Engineer: A phenylalanine on a loop, with an arginine on a nearby strand, marks this site on MCTS1 from Hepatospora eriocheir. The binder is a 76-residue helical minibinder.

Target: MKNLFKNVEIKQSNKMSKKDIKQLNKLNYVCLDLKLSYTQVTLKNRVKIIKNNEGKALYFEYFNKVYPTVENFDRKLHKTVLLDEGALGPLNRGADVMIPGIIKYKDKIEEFEKDEIVGIEIETVGIFAVGKTLFSLKEMINKNSGVGIEVYNLKSDKI

Starting binder: MTFEERLDKFIDFMYDAAGNMDDDPERKERMKLFLYHFAEIEDRMSVEERREMLKTFLEENGETEILKRLKEVEAQ

Here is the predicted structure of the unmutated complex.
């Protein structure tokens, strides 16, 4: 169960240095402004949240990998998968995404590789969640079973 | 630093180590599952219980290098 934000308890909060901001900006999908202030909030579960000066959560780090929040997700930077509206209930209960649900719409989504950051789109909602692929799309099609995406952040999370 | 503070930083090191185990997916998954469970119960354990649980996991899974780091924390 990867309910990283179900009970947000803060361990510590620190203003980010310019060095920290530059290090994050080395990732080609991170665009922090060196002229602005950012805060790193570390949770008790050791998830790190990067917030701007207005309190908006932009990114989070989990097991040494940085992800955009749903609120900060950009389709120009990351690929998406499409799921049925019936996925909302399981997602809200903390379920990961099963391969059959992903490959159902394989003709409407771009190819992705293993360990790629993806947005989870639900037609009536838009991007509802952010996660990481466990397999490439080709591998998922061959497997046709099991967990395909580990889900970390939901639109419904209160960060 | 107190022992609790040093142990807490050691736990942070374990998260970082697990994040860097892409070359050994089975080992990475074992570390992630352990740390996920540990985080769920951490606030209900004493400092000594946390130390013992970390030590036991590392010993049982042959994590000799990481265990050496824990022993260094204990020696301070």
């Amino acid at each position: 169960m990867k309910n990283l934000f179900k009970n947000v308890e803060i361990k510590q909060s620190n203003k980010m240095s310019k060095k920290d901001i530059k290090q994050l900006n080395k990732l080609n999908y991170v665009c922090l402004d060196l002229k602005l202030s950012y805060t790193q909030v570390t949770l008790k579960n050791r998830v790190k949240i990067i917030k701007n000066n207005e309190g908006k959560a932009l990114y989070f780090e989990y097991f040494n990998k940085v992800y955009p929040t749903v609120e900060n997700f950009d389709r120009k930077l990351h690929k998406t998968v499409l799921l049925d509206e019936g996925a909302l209930g399981p997602l809200n209960r903390g379920a990961d995404v099963m391969i059959p649900g992903i490959i159902k719409y394989k003709d409407k989504i771009e190819e992705f590789e293993k360990d790629e950051i993806v947005g989870i789109e639900i037609e009536t909602v838009g991007i509802f969640a952010v996660g990481k692929t466990l397999f490439s799309l080709k591998e998922m099609i061959n497997k046709n079973s099991g967990v395909g995406i580990e889900v970390y952040n939901l639109k419904s999370d209160k960060i | 630093m107190t022992f609790e503070e040093r142990l807490d930083k050691f736990i942070d090191f374990m998260y970082d180590a697990a994040g860097n185990m892409d070359d050994d997916p089975e080992r990475k998954e074992r570390m992630k599952l352990f740390l996920y469970h540990f985080a769920e119960i951490e606030d209900r354990m004493s400092v000594e219980e946390r130390r013992e649980m970390l030590k036991t996991f590392l010993e049982e899974n042959g994590e000799t290098e990481i265990l050496k780091r824990l022993k260094e924390v204990e020696a301070q």

How do they meet?

Analyst: All structures and binding effects here come from computation, not measurement. The target's Phe63 lies against the binder's Tyr15 and Ala18 on helix 1, and Lys32 and Leu35 on helix 2. The target's Arg46 forms salt bridges with the binder's Asp8, Asp12 and Glu42. Each step swaps binder residues in the current lead, initially the starting design.

Engineer: Consider Asp16→Ala/Leu35→Pro/Tyr36→Lys. Does it raise, lower or preserve binding?

Analyst: It lowers predicted binding sharply, leaving no reliable pose. Leu35 rests on the target's Phe63 in the lead, and Tyr36 hydrogen-bonds to the backbone of target Lys2. Proline may distort helix 2, though the swaps aren't separated.

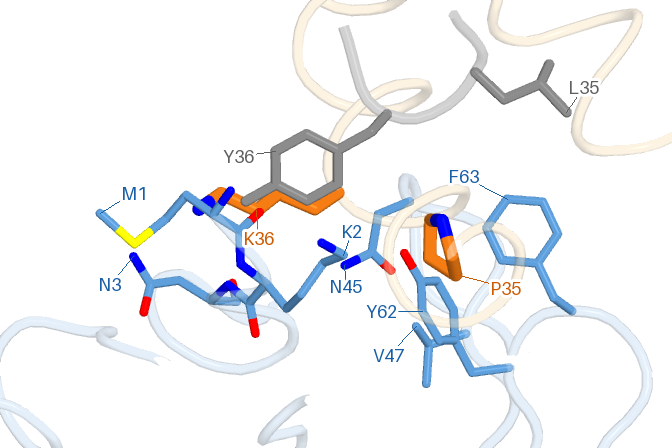
Tyr36→Lys/Leu35→Pro overlaid on the earlier pose near target Lys2 and Phe63, with old side chains gray, new ones orange and target residues blue. These views use one predicted model apiece and draw its polar contacts as dashes; only those that persist from model to model count as bonds in the text.

Engineer: Does Asp16→Glu/Lys32→Glu strengthen binding?

Analyst: Yes, predicted binding strengthens, and this becomes the current lead. Position 16 still only grazes target Asn64. Glu32 keeps the packing on target Phe63, giving up lysine's salt bridge to target Glu150 but also its closeness to target Lys132. Relief from that repulsion may help, though neither swap is isolated.

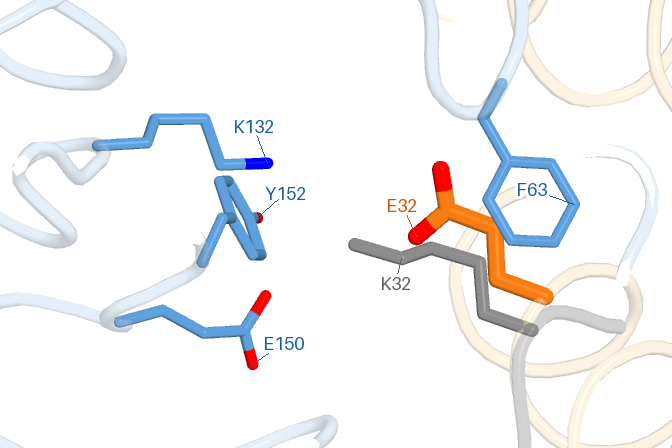
Lys32→Glu with target Phe63, Lys132 and Glu150.

Engineer: Tell me plainly whether Ile11→Lys/Glu32→Val/Tyr36→Trp helps or harms.

Analyst: It harms predicted binding badly, and no dependable pose emerges. Ile11, on helix 1, packs against target Arg46, so lysine there could bring like charges together. The other swaps alter contacts with target Phe63 and Lys2.

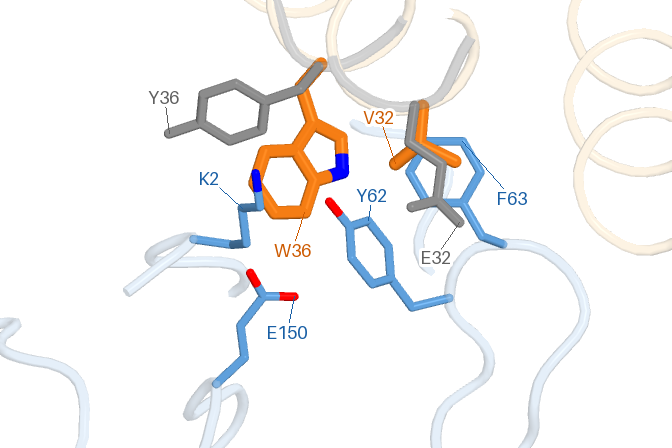
Tyr36→Trp/Glu32→Val overlaid on the earlier pose near target Lys2 and Phe63.

Engineer: Describe the binding consequence of Ile11→Leu/Glu32→Ile.

Analyst: Decline, predicted to be steep, with the docking uncertain. Leucine keeps position 11 hydrophobic but changes its shape beside target Arg46, while isoleucine removes a charge beside target Phe63. Either could matter.

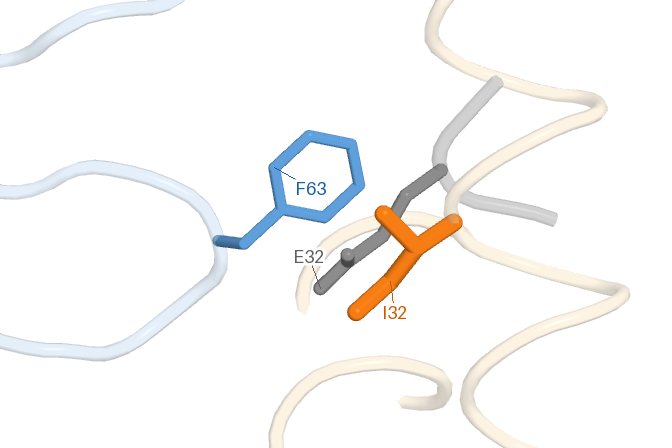
Glu32→Ile with target Phe63.

Engineer: What does Ala17→Ser/Glu42→Met do to affinity?

Analyst: It greatly reduces predicted affinity, and the binder finds no convincing placement. Ala17 has no steady target contact, but serine is less helix-friendly. Methionine cannot keep Glu42's salt bridge to target Arg46. Which matters is unresolved.

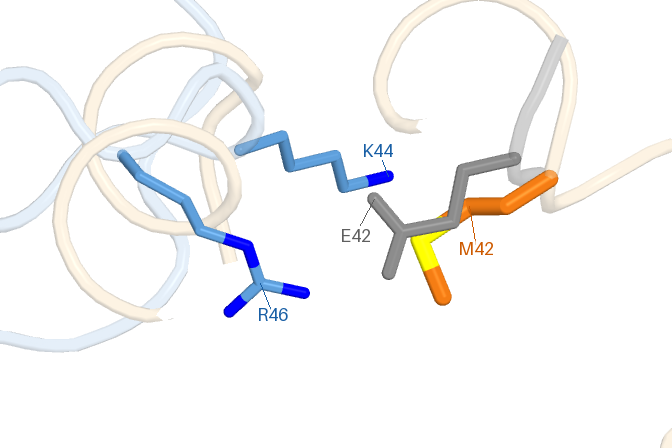
Glu42→Met overlaid on the earlier pose near target Lys44 and Arg46.

Engineer: Consider Tyr15→His/Gly19→Asp. Does binding rise, fall or hold?

Analyst: It falls far in the prediction, with no trustworthy pose. Tyr15 spans target Arg46 and Phe63, which histidine's smaller ring may do poorly. Aspartate also adds charge where Gly19 skims target Phe63 and Asn64.

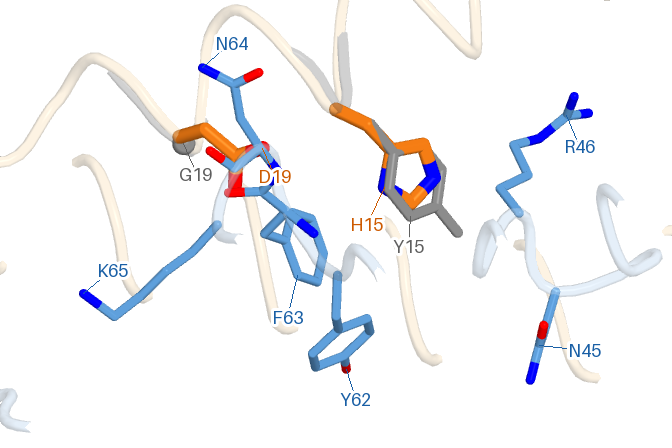
Tyr15→His/Gly19→Asp overlaid on the earlier pose near target Arg46, Phe63 and Asn64.

Engineer: Does Glu16→Arg/Ala18→Ser/Glu32→Lys strengthen binding?

Analyst: No, predicted binding gets much weaker, and the pose is unresolved. Ala18 and Glu32 both touch target Phe63 in the lead. Serine makes the first contact polar, and the two charge reversals may suit this lysine-rich target poorly.

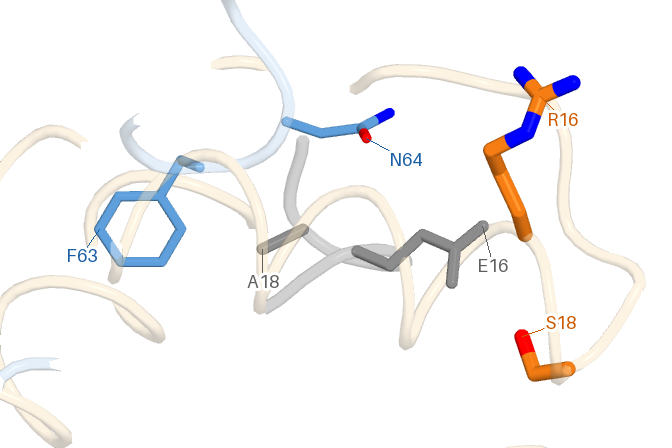
Glu16→Arg/Ala18→Ser overlaid on the earlier pose near target Phe63 and Asn64.

Engineer: Does Ala39→Phe/Glu42→Met/Arg51→Tyr help or harm?

Analyst: It helps greatly in the prediction, and all three swaps carry forward. On helix 2, Ala39 hardly reaches target Asn45, whereas Phe39 packs on both Asn45 and Arg46. Met42 gives up the salt bridge to Arg46, and Tyr51, on helix 3, makes no steady target contact. Elsewhere, binder Asp12 gains a salt bridge to target Lys11, Tyr15 bonds to target Phe63's backbone, and Asp8 adds a backbone hydrogen bond with Arg46.

Engineer: Why does Glu42→Met fare differently here?

Analyst: Its companions differ. Aromatic rings sit well against arginine, so Phe39 may more than replace the salt bridge, but no variant isolates it.

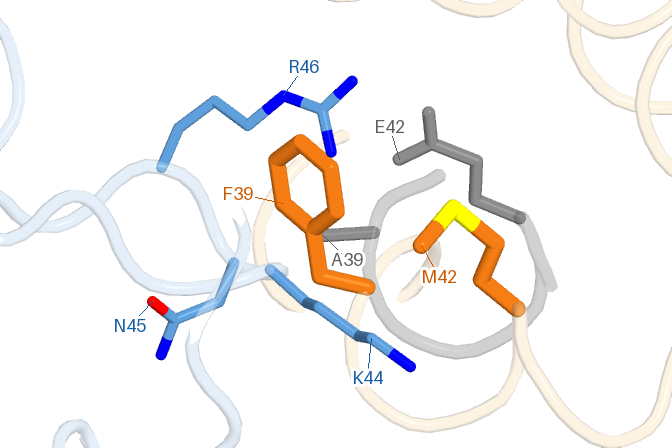
Ala39→Phe/Glu42→Met with target Lys44, Asn45 and Arg46.

Engineer: Give me a verdict on Asp8→Phe/Phe39→Met.

Analyst: Decline, and a large predicted one, without a credible pose. Phenylalanine cannot reproduce Asp8's salt bridges to target Lys11 and Arg46, and methionine removes the ring packed against Arg46.

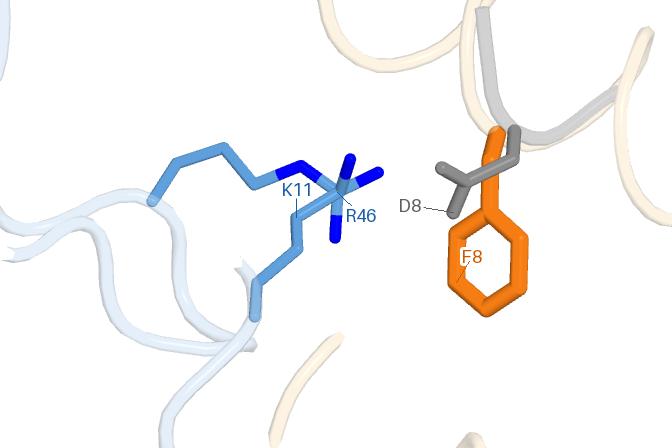
Asp8→Phe overlaid on the earlier pose near target Lys11 and Arg46.

Engineer: What does Glu32→Asp/Leu35→Met/Tyr36→Phe do to affinity?

Analyst: It cuts predicted affinity heavily. Asp32 and Met35 still pack on target Phe63. Phe36 keeps target Lys2 but loses tyrosine's contact with Leu4 and hydrogen bond to the Asn3 backbone, suggesting the hydroxyl matters. Binder Asn20 also loses its hydrogen bond to target Asn64.

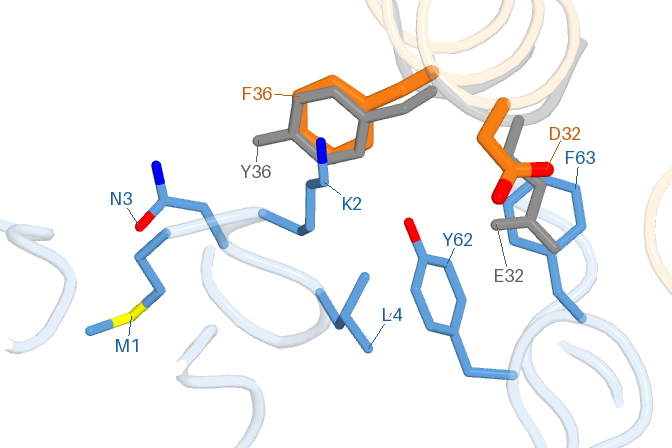
Tyr36→Phe/Glu32→Asp with target Lys2, Asn3, Leu4 and Phe63.

Engineer: Consider Glu16→Tyr/Gly19→Ser/Phe39→Thr. Which way does binding move?

Analyst: Far down, as modelled. Ser19 packs on target Asn64, but the hydrogen bonds to it from binder positions 16 and 20 disappear. Thr39 touches target Asn45 without reaching Arg46. The Asp12 bridge to target Lys11 also goes, and a new one from binder Asp43 to target Lys44 apparently cannot compensate.

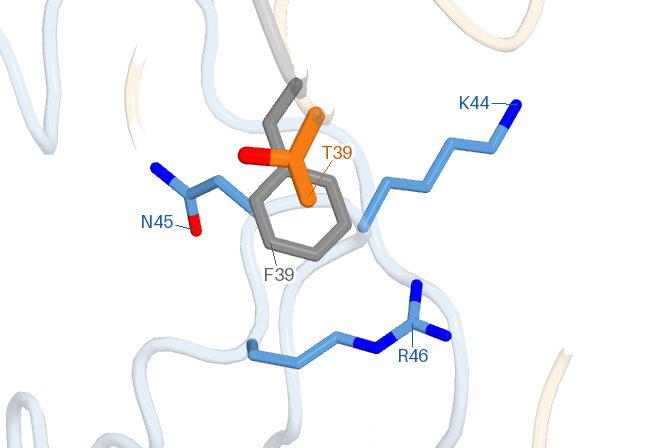
Phe39→Thr with target Asn45 and Arg46.

Engineer: Does Lys28→Met/Phe39→Asn/Met42→Trp strengthen binding?

Analyst: No, computed binding is much weaker. Met28, like lysine, only brushes target Phe63. Asn39 keeps target Asn45 but loses Arg46, and Trp42 finds no steady contact, so its ring doesn't stand in for Phe39's. Binder Tyr15 and Tyr36 also lose their bonds to the target backbone.

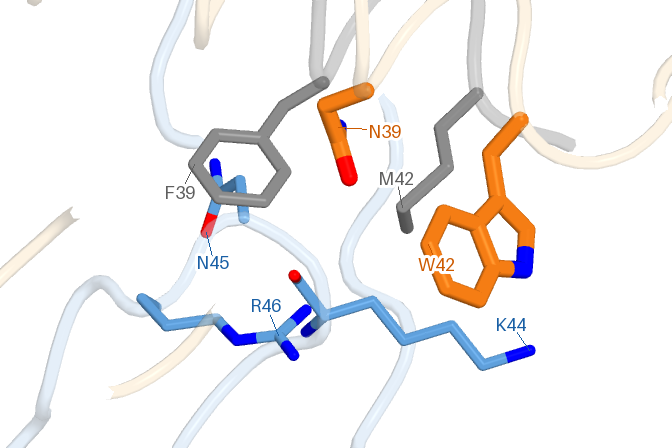
Phe39→Asn/Met42→Trp with target Lys44, Asn45 and Arg46.

Engineer: Plainly, does Tyr15→Leu/Tyr36→Val/Glu40→Leu help or harm?

Analyst: It harms predicted binding severely, leaving the pose in doubt. Glu40 has no steady target contact, but both tyrosines combine packing with hydrogen bonds to the target backbone, at Phe63 and Asn3. Leucine and valine offer neither ring nor hydroxyl.

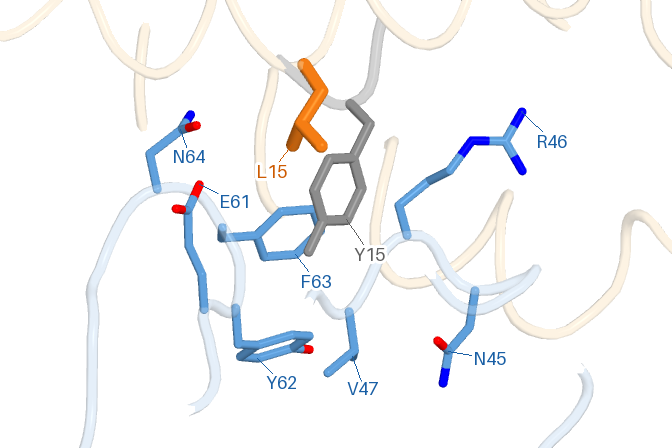
Tyr15→Leu with target Arg46 and Phe63.

Engineer: Sum up Leu35→Met/Phe39→Gly.

Analyst: Decline, predicted to be large. Met35 still packs on target Phe63, while Gly39 leaves Arg46 and scarcely meets Asn45. Binder Tyr15 shifts its hydrogen bond from the backbone of target Phe63 to that of Asn45, and Asp12 loses target Lys11. Phe39 may therefore help position helix 1 too.

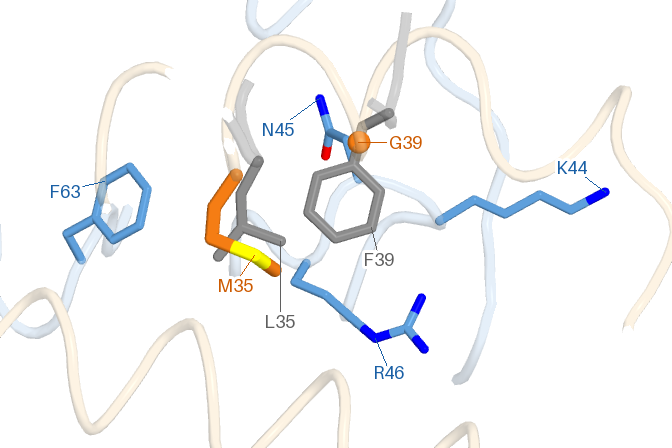
Phe39→Gly/Leu35→Met with target Asn45, Arg46 and Phe63.

Engineer: What does Asp8→Tyr/Glu16→Leu/Tyr36→Asn do to affinity?

Analyst: It reduces expected affinity considerably. Tyr8 packs on target Lys11 and Arg46 but cannot form salt bridges. Asn36 hydrogen-bonds to target Tyr62, abandoning Lys2, Asn3 and Leu4. Leu16 keeps the backbone hydrogen bond with target Asn64, so the other swaps look likelier causes.

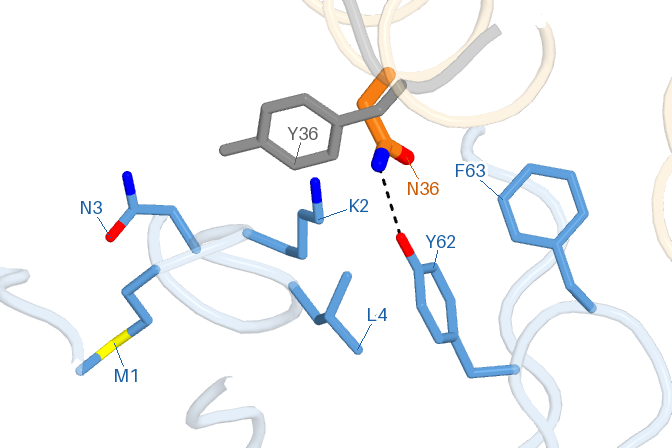
Tyr36→Asn with target Lys2, Asn3, Leu4 and Tyr62.

Engineer: Consider Phe39→Gln/Asp43→Glu. Is binding raised, lowered or preserved?

Analyst: Lowered substantially, in the prediction. Gln39 hydrogen-bonds to target Arg46 and the Lys44 backbone, while Glu43 stays near like-charged target Glu9. Binder Asp12, Tyr15 and Glu16 lose their bonds to target Lys11, Phe63 and Asn64, respectively. Polar contacts seem a poor substitute for the ring.

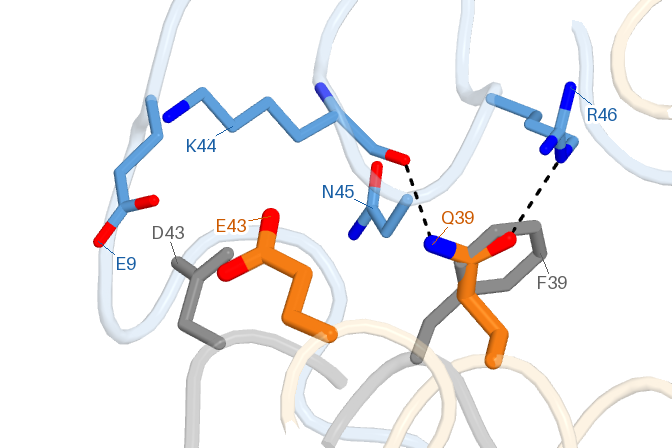
Phe39→Gln/Asp43→Glu with target Glu9, Lys44, Asn45 and Arg46.

Engineer: Does Gly19→Gln/Glu32→Lys strengthen binding?

Analyst: No, predicted binding gets weaker. Gln19 packs on target Phe63 and Asn64 and bonds to the latter's backbone, but binder Glu16 loses its bond to Asn64, and Leu35 leaves Phe63. Lys32 regains both the salt bridge to target Glu150 and the possible repulsion from target Lys132.

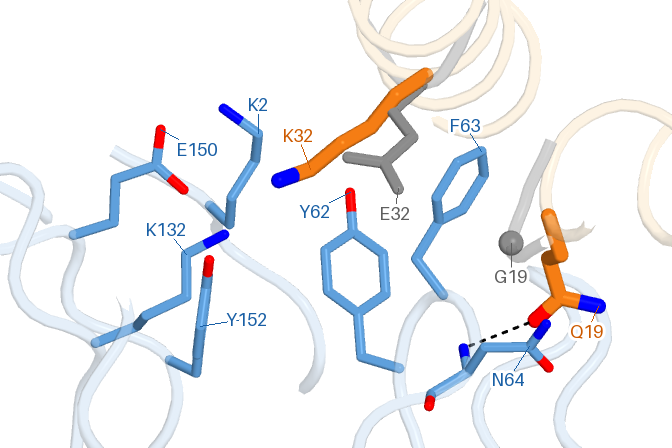
Glu32→Lys/Gly19→Gln with target Phe63, Asn64, Lys132 and Glu150.

Engineer: Tell me whether Gly19→Asn/Glu32→Ile/Tyr36→His helps or harms.

Analyst: It harms predicted binding. Asn19 hydrogen-bonds to target Asn64 while binder Glu16 and Asn20 stop doing so, and Ala18 leaves target Phe63, so a side chain at 19 may displace its neighbours. Ile32 still packs on Phe63. His36 keeps target Lys2 but trades Asn3 and Leu4 for Tyr62.

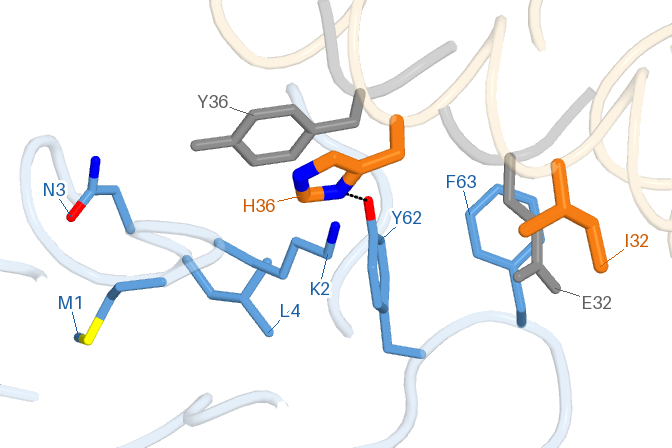
Tyr36→His/Glu32→Ile with target Lys2, Tyr62 and Phe63.

Engineer: Which design comes out best?

Analyst: The one carrying Asp16→Glu/Lys32→Glu/Ala39→Phe/Glu42→Met/Arg51→Tyr. It is predicted to bind far better than the start, with a confidently modelled interface.

Final binder: MTFEERLDKFIDFMYEAAGNMDDDPERKERMELFLYHFFEIMDRMSVEERYEMLKTFLEENGETEILKRLKEVEAQ

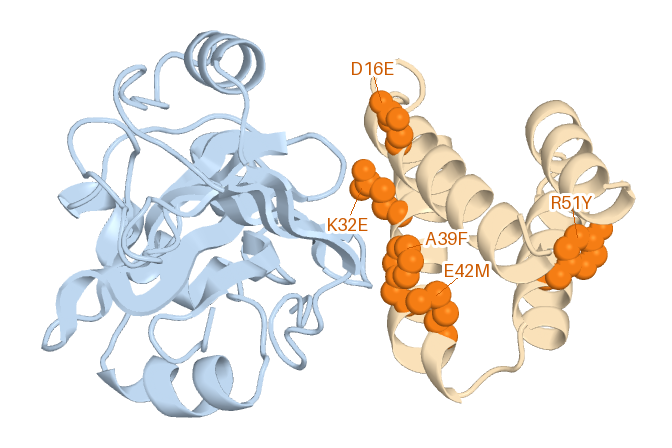
The final complex, with the target pale blue, the binder pale orange and side chains that differ from the start as orange spheres.

Engineer: So what does this target want from a binder?

Analyst: The predictions favor surrounding target Arg46 with both charge and rings: aspartates at binder positions 8 and 12, which also reach target Lys11, plus Tyr15 and Phe39. Around target Phe63, they favor packing from binder Tyr15, Ala18, Glu32 and Leu35. Binder Tyr36 holds the target's N-terminal loop with ring and hydroxyl, while Asn20 and the backbone at 16 hydrogen-bond to target Asn64.

Since every step combines swaps, individual preferences remain inferences. The predictions disfavor losing the acid at 8, replacing either interface tyrosine, putting smaller or nonaromatic residues at 39, lysine at 32, proline within helix 2, and enlarging Gly19. Above all, they argue against buying a new contact at the cost of those around it.